# Designing a minibinder against a Nocardioides acyl carrier protein

The target is an acyl carrier protein from Nocardioides.

Target sequence: MTENGRERIERILVQEWSELLPEATVEPSSNIFALGAHSLMIGRIASRCRARHGIDLEFAAFFELPVIRDLARSAAERAAAS

Starting binder sequence: MEVEELLEDLKIFVNGMERTKSDKVQFRMGLDAIEAIKELRKRDPSLTGELDKLLEKVKKRGEEAVKDNPEARKKFEEALN

The predicted pose of the binder on its target:
């Protein structure tokens, strides 16, 4: 896994969550549920990541790794292994 | 959050639940979906028919996810009431 792949996914997640949560300060260290995200928003984020950025994220991953940096790391590892 | 937006989010969420392979995550998603269904039914009773269809999907997948876990099954059944 390269630092660039993880960094790219991390920036994308921050961007997409920021669009859905305009009142929140979204950072790589942020826990999405602590930001006030409704769990049902996960569907929108996963759909936008796929459609806009070519990134496939499983719903389970958001619940297991709710901190953006951790999810990005896991997603980058998965993409490199495929 | 507007009723229309919540309903659309719920539909996407339920489809995601059907594709999830983790029983633990499906159980959590099922509880969250039931809560959203109850909220939508309260906010707009005219949606009850559509919400019943979504609830049947949630119930089918959730019951399968908890079938071998009596404590989780009890919690799931309580949420449905």
């Amino acid at each position: 896994m390269t630092e660039n792949g993880r960094e790219r996914i991390e920036r994308i997640l921050v961007q997409e969550w920021s669009e859905l949560l305009p009142e929140a300060t979204v950072e790589p260290s942020s826990n999405i549920f602590a930001l006030g995200a409704h769990s049902l928003m996960i569907g929108r984020i996963a759909s936008r990541c796929r459609a806009r950025h070519g990134i496939d994220l499983e719903f389970a991953a958001f619940f297991e790794l709710p901190v953006i940096r951790d999810l990005a790391r896991s997603a980058a590892e998965r993409a490199a292994a495929s | 959050m507007e009723v229309e937006e919540l309903l659309e989010d719920l539909k996407i969420f339920v489809n995601g639940m059907e594709r999830t392979k983790s029983d633990k995550v499906q159980f959590r998603m099922g509880l969250d979906a039931i809560e959203a269904i109850k909220e939508l039914r309260k906010r707009d009773p005219s949606l009850t028919g559509e919400l019943d269809k979504l609830l049947e999907k949630v119930k089918k997948r959730g019951e399968e996810a908890v079938k071998d876990n009596p404590e989780a099954r009890k919690k799931f059944e309580e949420a449905l009431n």

Every structure and every effect on binding described here is a computed prediction, presumably a reasonable guess but never a measurement.

## The surface around target Phe59 and Ser39

What happens when binder Gly16, which only grazes target Phe59 from helix 1, becomes Asp? Binding is predicted to be far weaker than for the starting design, our reference. The variant has no reliable placement on the target, perhaps because a charged side chain now crowds a hydrophobic spot where glycine needed almost no room.

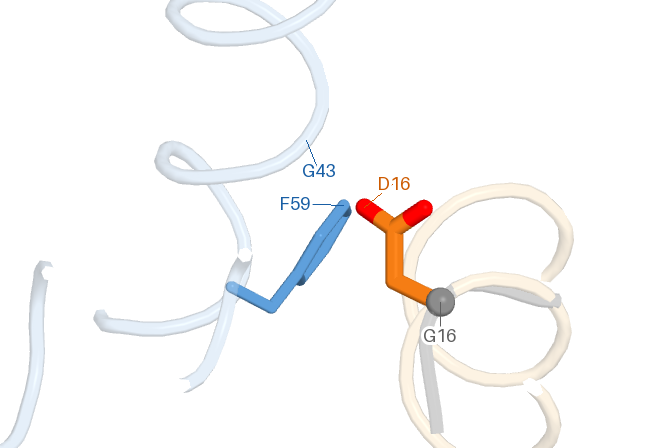
Gly16 to Asp, laid onto the reference pose near target Gly43 and Phe59, with the old side chain gray, the new one orange and target residues blue. Each close-up shows one of several predicted models, with close polar atoms joined by dashes; the text counts only contacts that most of the models share.

On helix 2, binder Asp32 hydrogen-bonds to target Ser39, so how does Asp32 to Asn fare? It is predicted to impair binding. Asn keeps a hydrogen bond and rests against Ser39, and binder Arg28 gains a hydrogen bond to the backbone of target Phe63. The contacts do not explain the loss, though a charged carboxylate may be a better partner for the serine than an amide.

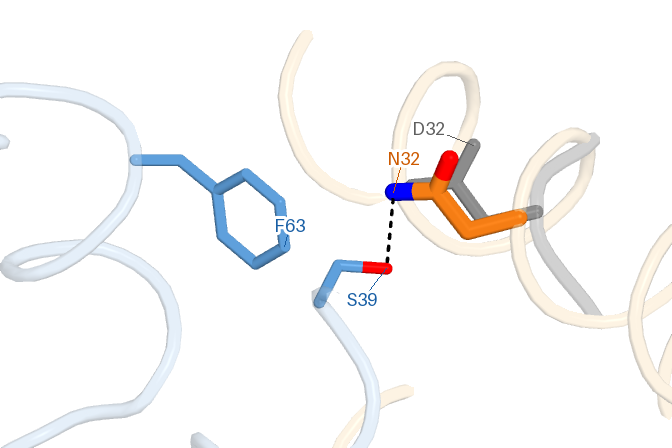
Asp32 to Asn, with target Ser39 and Phe63.

Binder Phe13, on helix 1, lies against target Ser39, Leu40, Phe59 and Phe63. What follows from Phe13 to Met? This variant is predicted to bind more weakly. Met reaches Ser39, Leu40 and Phe59 but not Phe63. Binder Asp32 adds contact with Ser39, including a backbone hydrogen bond, while binder Ala36 loses target Leu40. Methionine's long, flexible chain may be costly to hold still here.

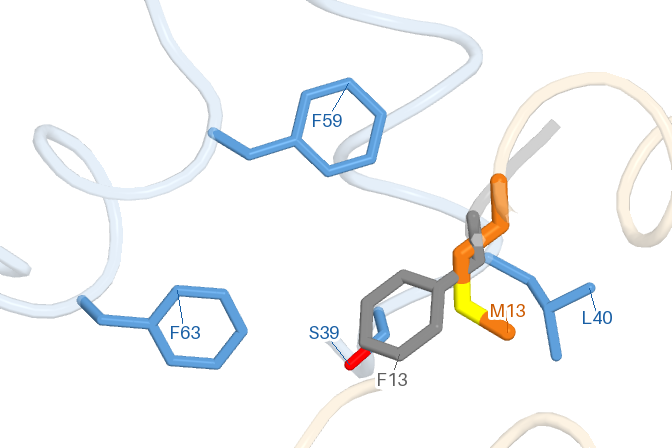
Phe13 to Met, with target Ser39, Leu40, Phe59 and Phe63.

## Helix 1, the loop and the Phe63 patch

Does anything change with Leu6 to Ala, at a helix 1 position that merely brushes target Leu40? The substitution is predicted to be harmless, but it brings no gain and is not kept. Ala brushes Leu40 too, while binder Glu5 picks up a salt bridge to target Arg44 and binder Val25 meets target Glu64. The leucine seems to contribute little to the interface.

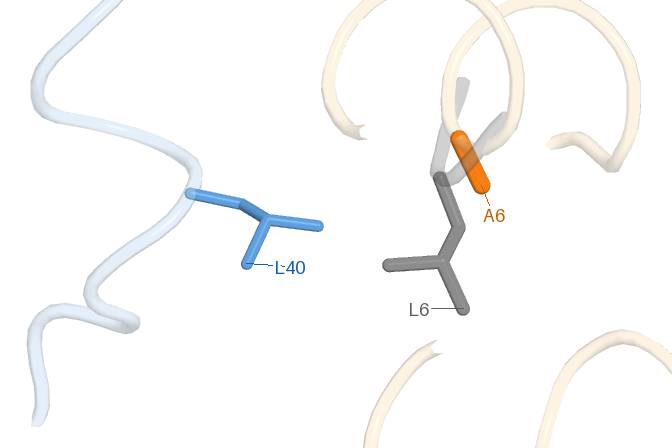
Leu6 to Ala, with target Leu40.

In the loop after helix 1, binder Thr20 makes only glancing contact with target Phe59 and Ala60. What about Thr20 to Ala? It is predicted to be very harmful, and no dependable complex emerges. Such faint contacts cannot account for that. Threonine's hydroxyl and branched shape may instead help organize the binder's own loop.

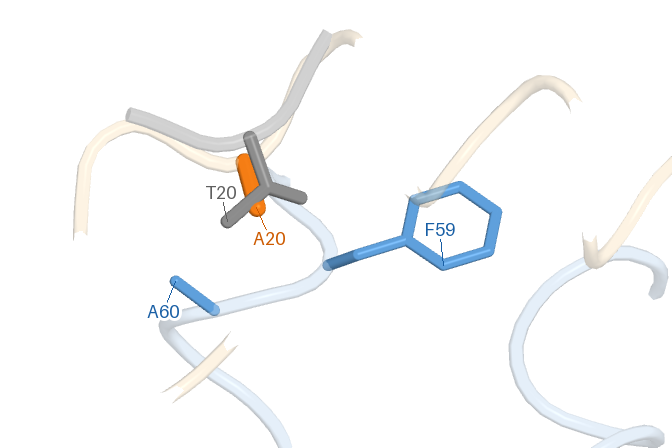
Thr20 to Ala, laid onto the reference pose beside target Phe59 and Ala60.

How does Phe13 to Gln turn out, given that the binder's ring sits among target Ser39, Leu40, Phe59 and Phe63? Binding is predicted to be severely impaired, and the variant's position on the target becomes uncertain. A polar amide in this largely greasy patch would probably give up its water without finding enough hydrogen-bond partners in return.

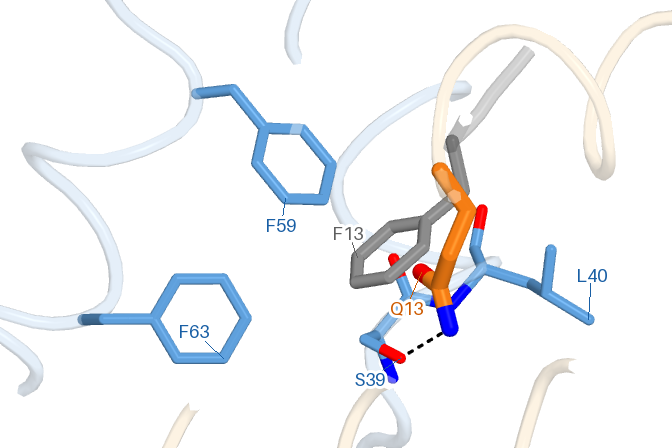
Phe13 to Gln, with target Ser39, Leu40, Phe59 and Phe63.

Binder Arg28 leans on target Phe63 from helix 2. What is the effect of Arg28 to Phe? The design is predicted to bind more weakly. The new ring makes no lasting contact with the target. Arginine's long, bendable chain can presumably reach across to Phe63, whereas a shorter, stiffer side chain cannot, however well two aromatic rings might pair in principle.

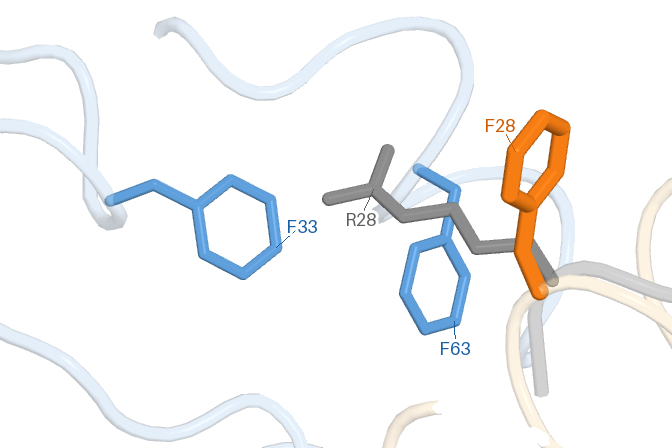
Arg28 to Phe, with target Phe33 and Phe63.

What if binder Asp32, the hydrogen-bond partner of target Ser39, is changed to Leu? This round is predicted to impair binding. Leu touches Ser39 and Phe63 but cannot hydrogen-bond through its side chain. Elsewhere, binder Leu6 settles against target Leu40 and binder Ile12 loses target Gly43. The added nonpolar contact apparently fails to replace what the carboxylate offers.

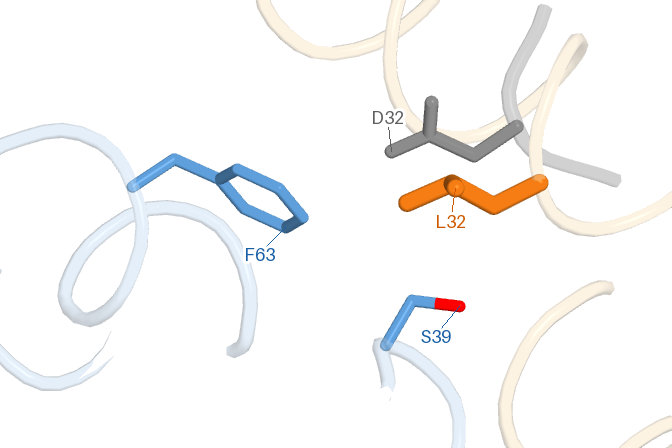
Asp32 to Leu, with target Ser39 and Phe63.

Where does Phe13 to Lys lead, replacing the ring that meets target Ser39, Leu40, Phe59 and Phe63? Much weaker binding is predicted, with no trustworthy arrangement of the two proteins. Lysine has a hydrocarbon stem, but burying its charged tip among nonpolar side chains is likely to be expensive.

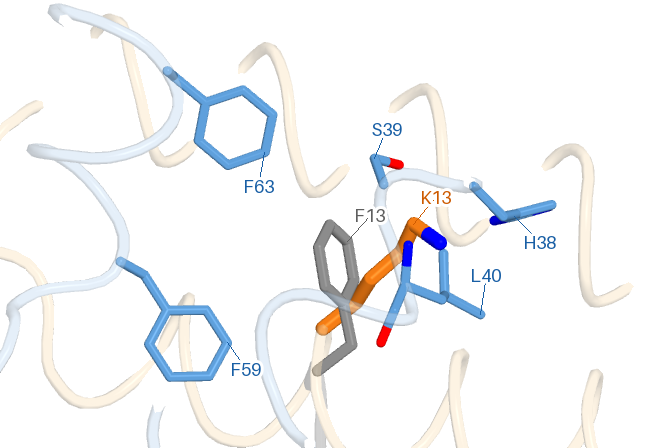
Phe13 to Lys, laid onto the reference pose among target His38, Ser39, Leu40, Phe59 and Phe63.

## The rim near target Arg44, Ala60 and Leu40

Early in helix 1, binder Glu5 scarcely reaches target Arg44. Does Glu5 to Leu matter? Predicted binding is essentially unchanged, and the reference stays. Leu makes the same marginal contact, which suggests that this position is too peripheral for its charge to count for much.

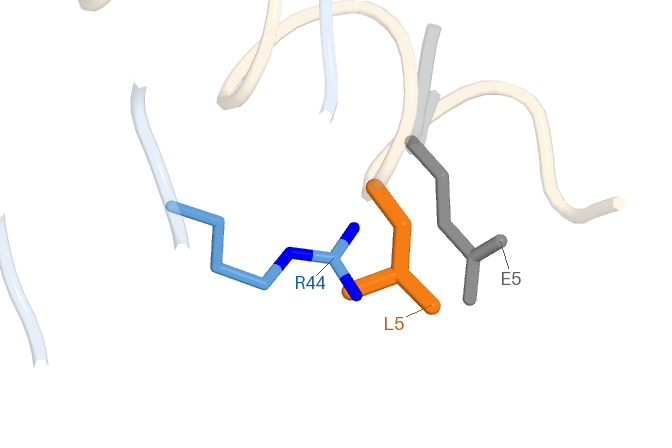
Glu5 to Leu, with target Arg44.

How about Thr20 to Asp, at the loop position that skims target Phe59 and Ala60? It is predicted to be harmful. Asp forms a hydrogen bond to the backbone of Ala60, while binder Ala36 loses target Leu40. The loss is smaller than with alanine, so a polar group may recover part of threonine's role, but a new hydrogen bond need not mean a better design.

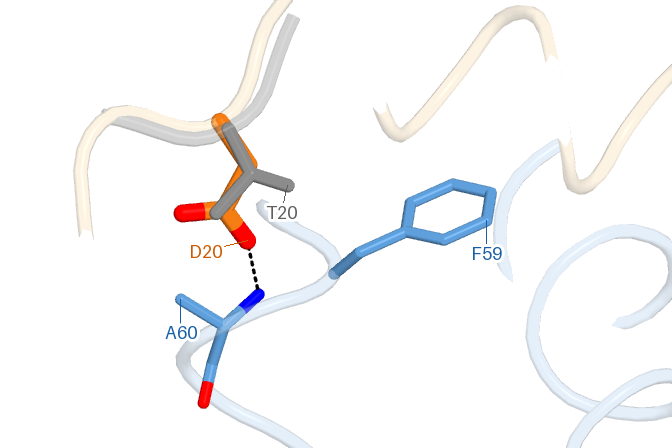
Thr20 to Asp, with target Phe59 and Ala60.

Binder Gly16 hardly meets target Phe59, so what comes of Gly16 to Trp? The variant is predicted to bind more weakly. Trp spreads over target Ile42, Gly43, Ala46, Glu58 and Phe59, and the binder shifts. Binder Asp32 gains contact with Ser39, but Ile12 loses Gly43, and both Phe13 and Val25 lose Phe63. Taken with the Asp variant, this suggests that a side chain here disturbs the close fit, with a hydrophobic one better tolerated than a charged one.

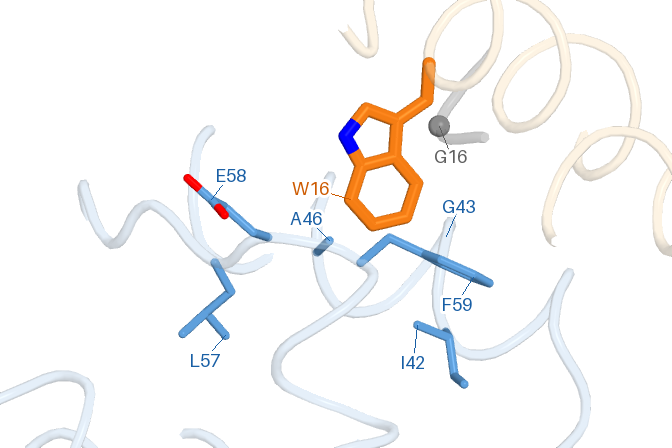
Gly16 to Trp, with target Ile42, Gly43, Ala46, Leu57, Glu58 and Phe59.

On helix 2, binder Ala36 rests on target Leu40. What does Ala36 to Val do? It is predicted to leave binding about the same and is not adopted. Val touches the same leucine, so there seems to be room for a slightly larger nonpolar group without any reward for it.

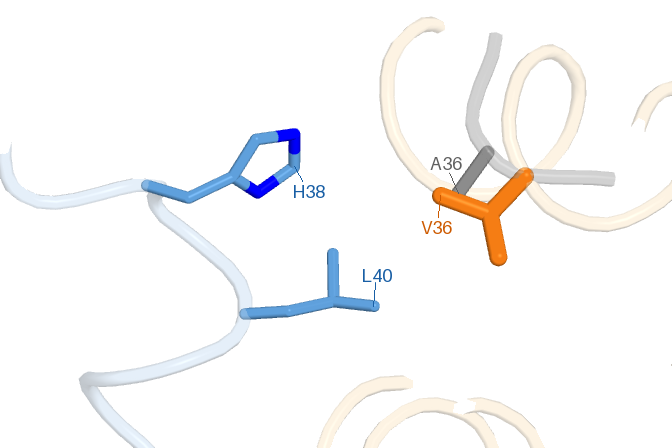
Ala36 to Val, with target His38 and Leu40.

Binder Leu10 also contacts target Leu40, from helix 1. What is the result of Leu10 to Gly? The substitution is predicted to impair binding greatly, leaving no credible bound structure. Glycine removes the hydrophobic side chain and also tends to loosen helices, so lost contact and a less stable binder are both plausible causes.

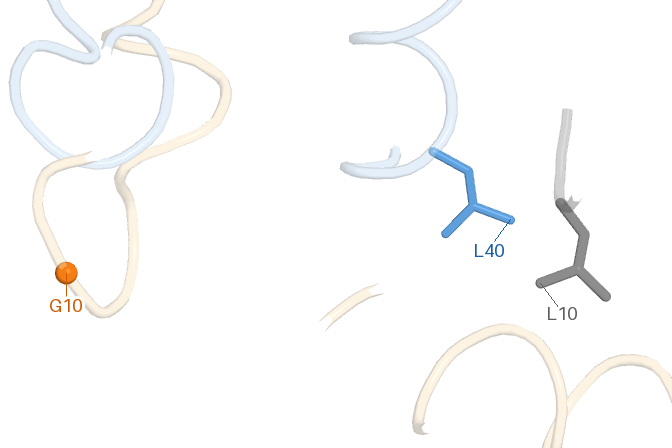
Leu10 to Gly, laid onto the reference pose beside target Leu40.

## Where the binder's helices meet the target

What happens with Phe13 to Leu, where the binder's ring contacts target Ser39, Leu40, Phe59 and Phe63? This design is predicted to bind far more tightly, and it becomes the reference. Leu keeps Ser39, Leu40 and Phe59 and lets go of Phe63. Binder Asp32 now nestles against Ser39 and hydrogen-bonds to its backbone as well.

Met produced these same changes and fared worse, so they cannot be the whole explanation. Leucine is more compact and less flexible than methionine, and it preserves the contact between binder Ala36 and target Leu40. Its branched shape may simply fit best.

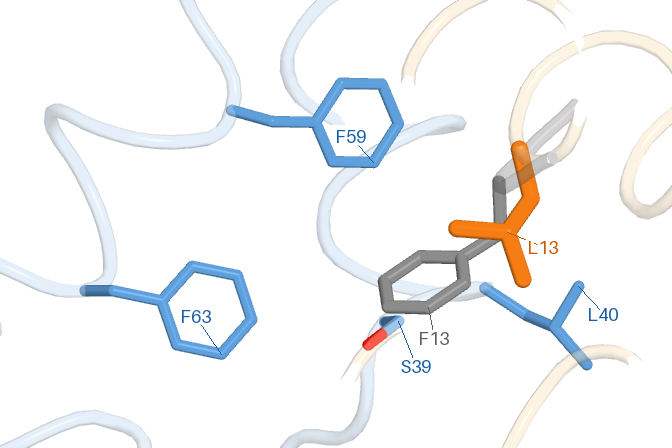
Phe13 to Leu, with target Ser39, Leu40, Phe59 and Phe63.

With Leu13 in place, what about Gln26 to Ile, at a helix 2 position that has no persistent contact with the target? It is predicted to improve binding and is carried into the reference. Ile makes no stable target contact either, so the interface does not explain the gain. Better packing within the binder is one possibility.

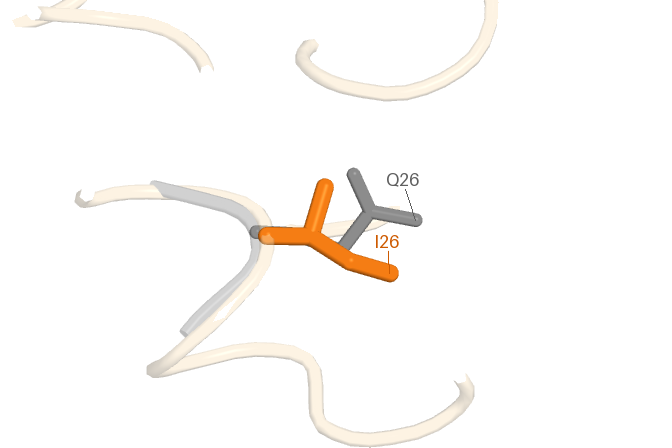
Gln26 to Ile, with no target residue close enough to be drawn.

In this reference, binder Asp32 lies against target Ser39 and hydrogen-bonds to both its side chain and its backbone. How does Asp32 to Ala fare? It is predicted to be severely harmful, and the complex can no longer be modelled with confidence. Alanine offers neither the hydrogen bonds nor the reach of aspartate. Asn and Leu each retain some contact with Ser39, which may be why they lose less, although they were tried in the starting design.

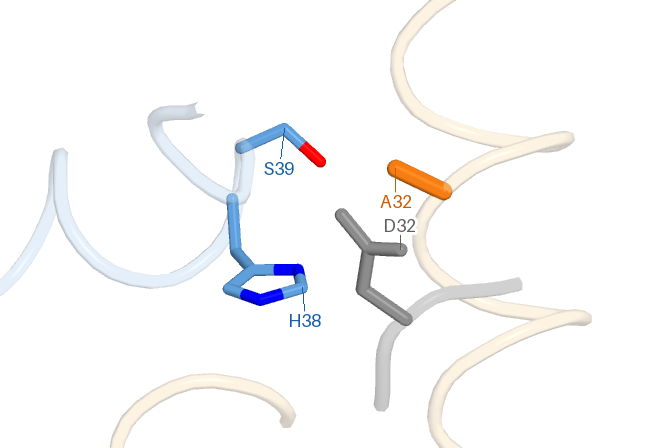
Asp32 to Ala, with target His38 and Ser39.

## What this target wants from a binder

The best design carries Phe13 to Leu and Gln26 to Ile. It is predicted to bind far more tightly than the starting design, through a confidently modelled interface.

Final binder sequence: MEVEELLEDLKILVNGMERTKSDKVIFRMGLDAIEAIKELRKRDPSLTGELDKLLEKVKKRGEEAVKDNPEARKKFEEALN

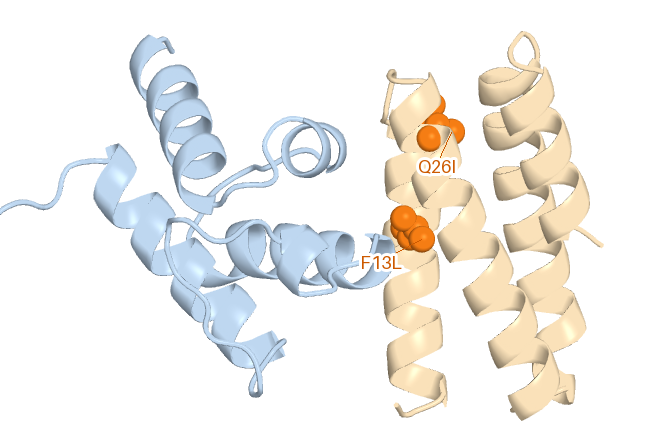
The whole final complex, with the target pale blue, the binder pale orange and the side chains that differ from the start as orange spheres.

The predictions favor a snug nonpolar face over target Leu40, Gly43, Phe59 and Phe63. At its center, binder position 13 does best with leucine, ahead of phenylalanine and methionine, and very poorly with glutamine or lysine. Around it, binder Ile12 covers Gly43 and Phe59, Met29 meets Phe59 and Phe63, Val25 and Arg28 lean on Phe63, and Ala36 touches Leu40.

For polar contacts, the predictions favor aspartate at binder position 32, hydrogen-bonded to target Ser39. Binder Asp9 forms a salt bridge with target Arg44, though it was never varied, and neither were Ile12, Val25 or Met29.

The predictions also favor keeping binder Leu10, Gly16, Thr20 and Arg28, and choosing isoleucine at 26, away from the target. Binder positions 5, 6 and 36 tolerate the substitutions tried. What they disfavor is polarity or charge in the hydrophobic center, bulk or charge at position 16, glycine at position 10, and trading the Ser39 hydrogen bonds for nonpolar contact.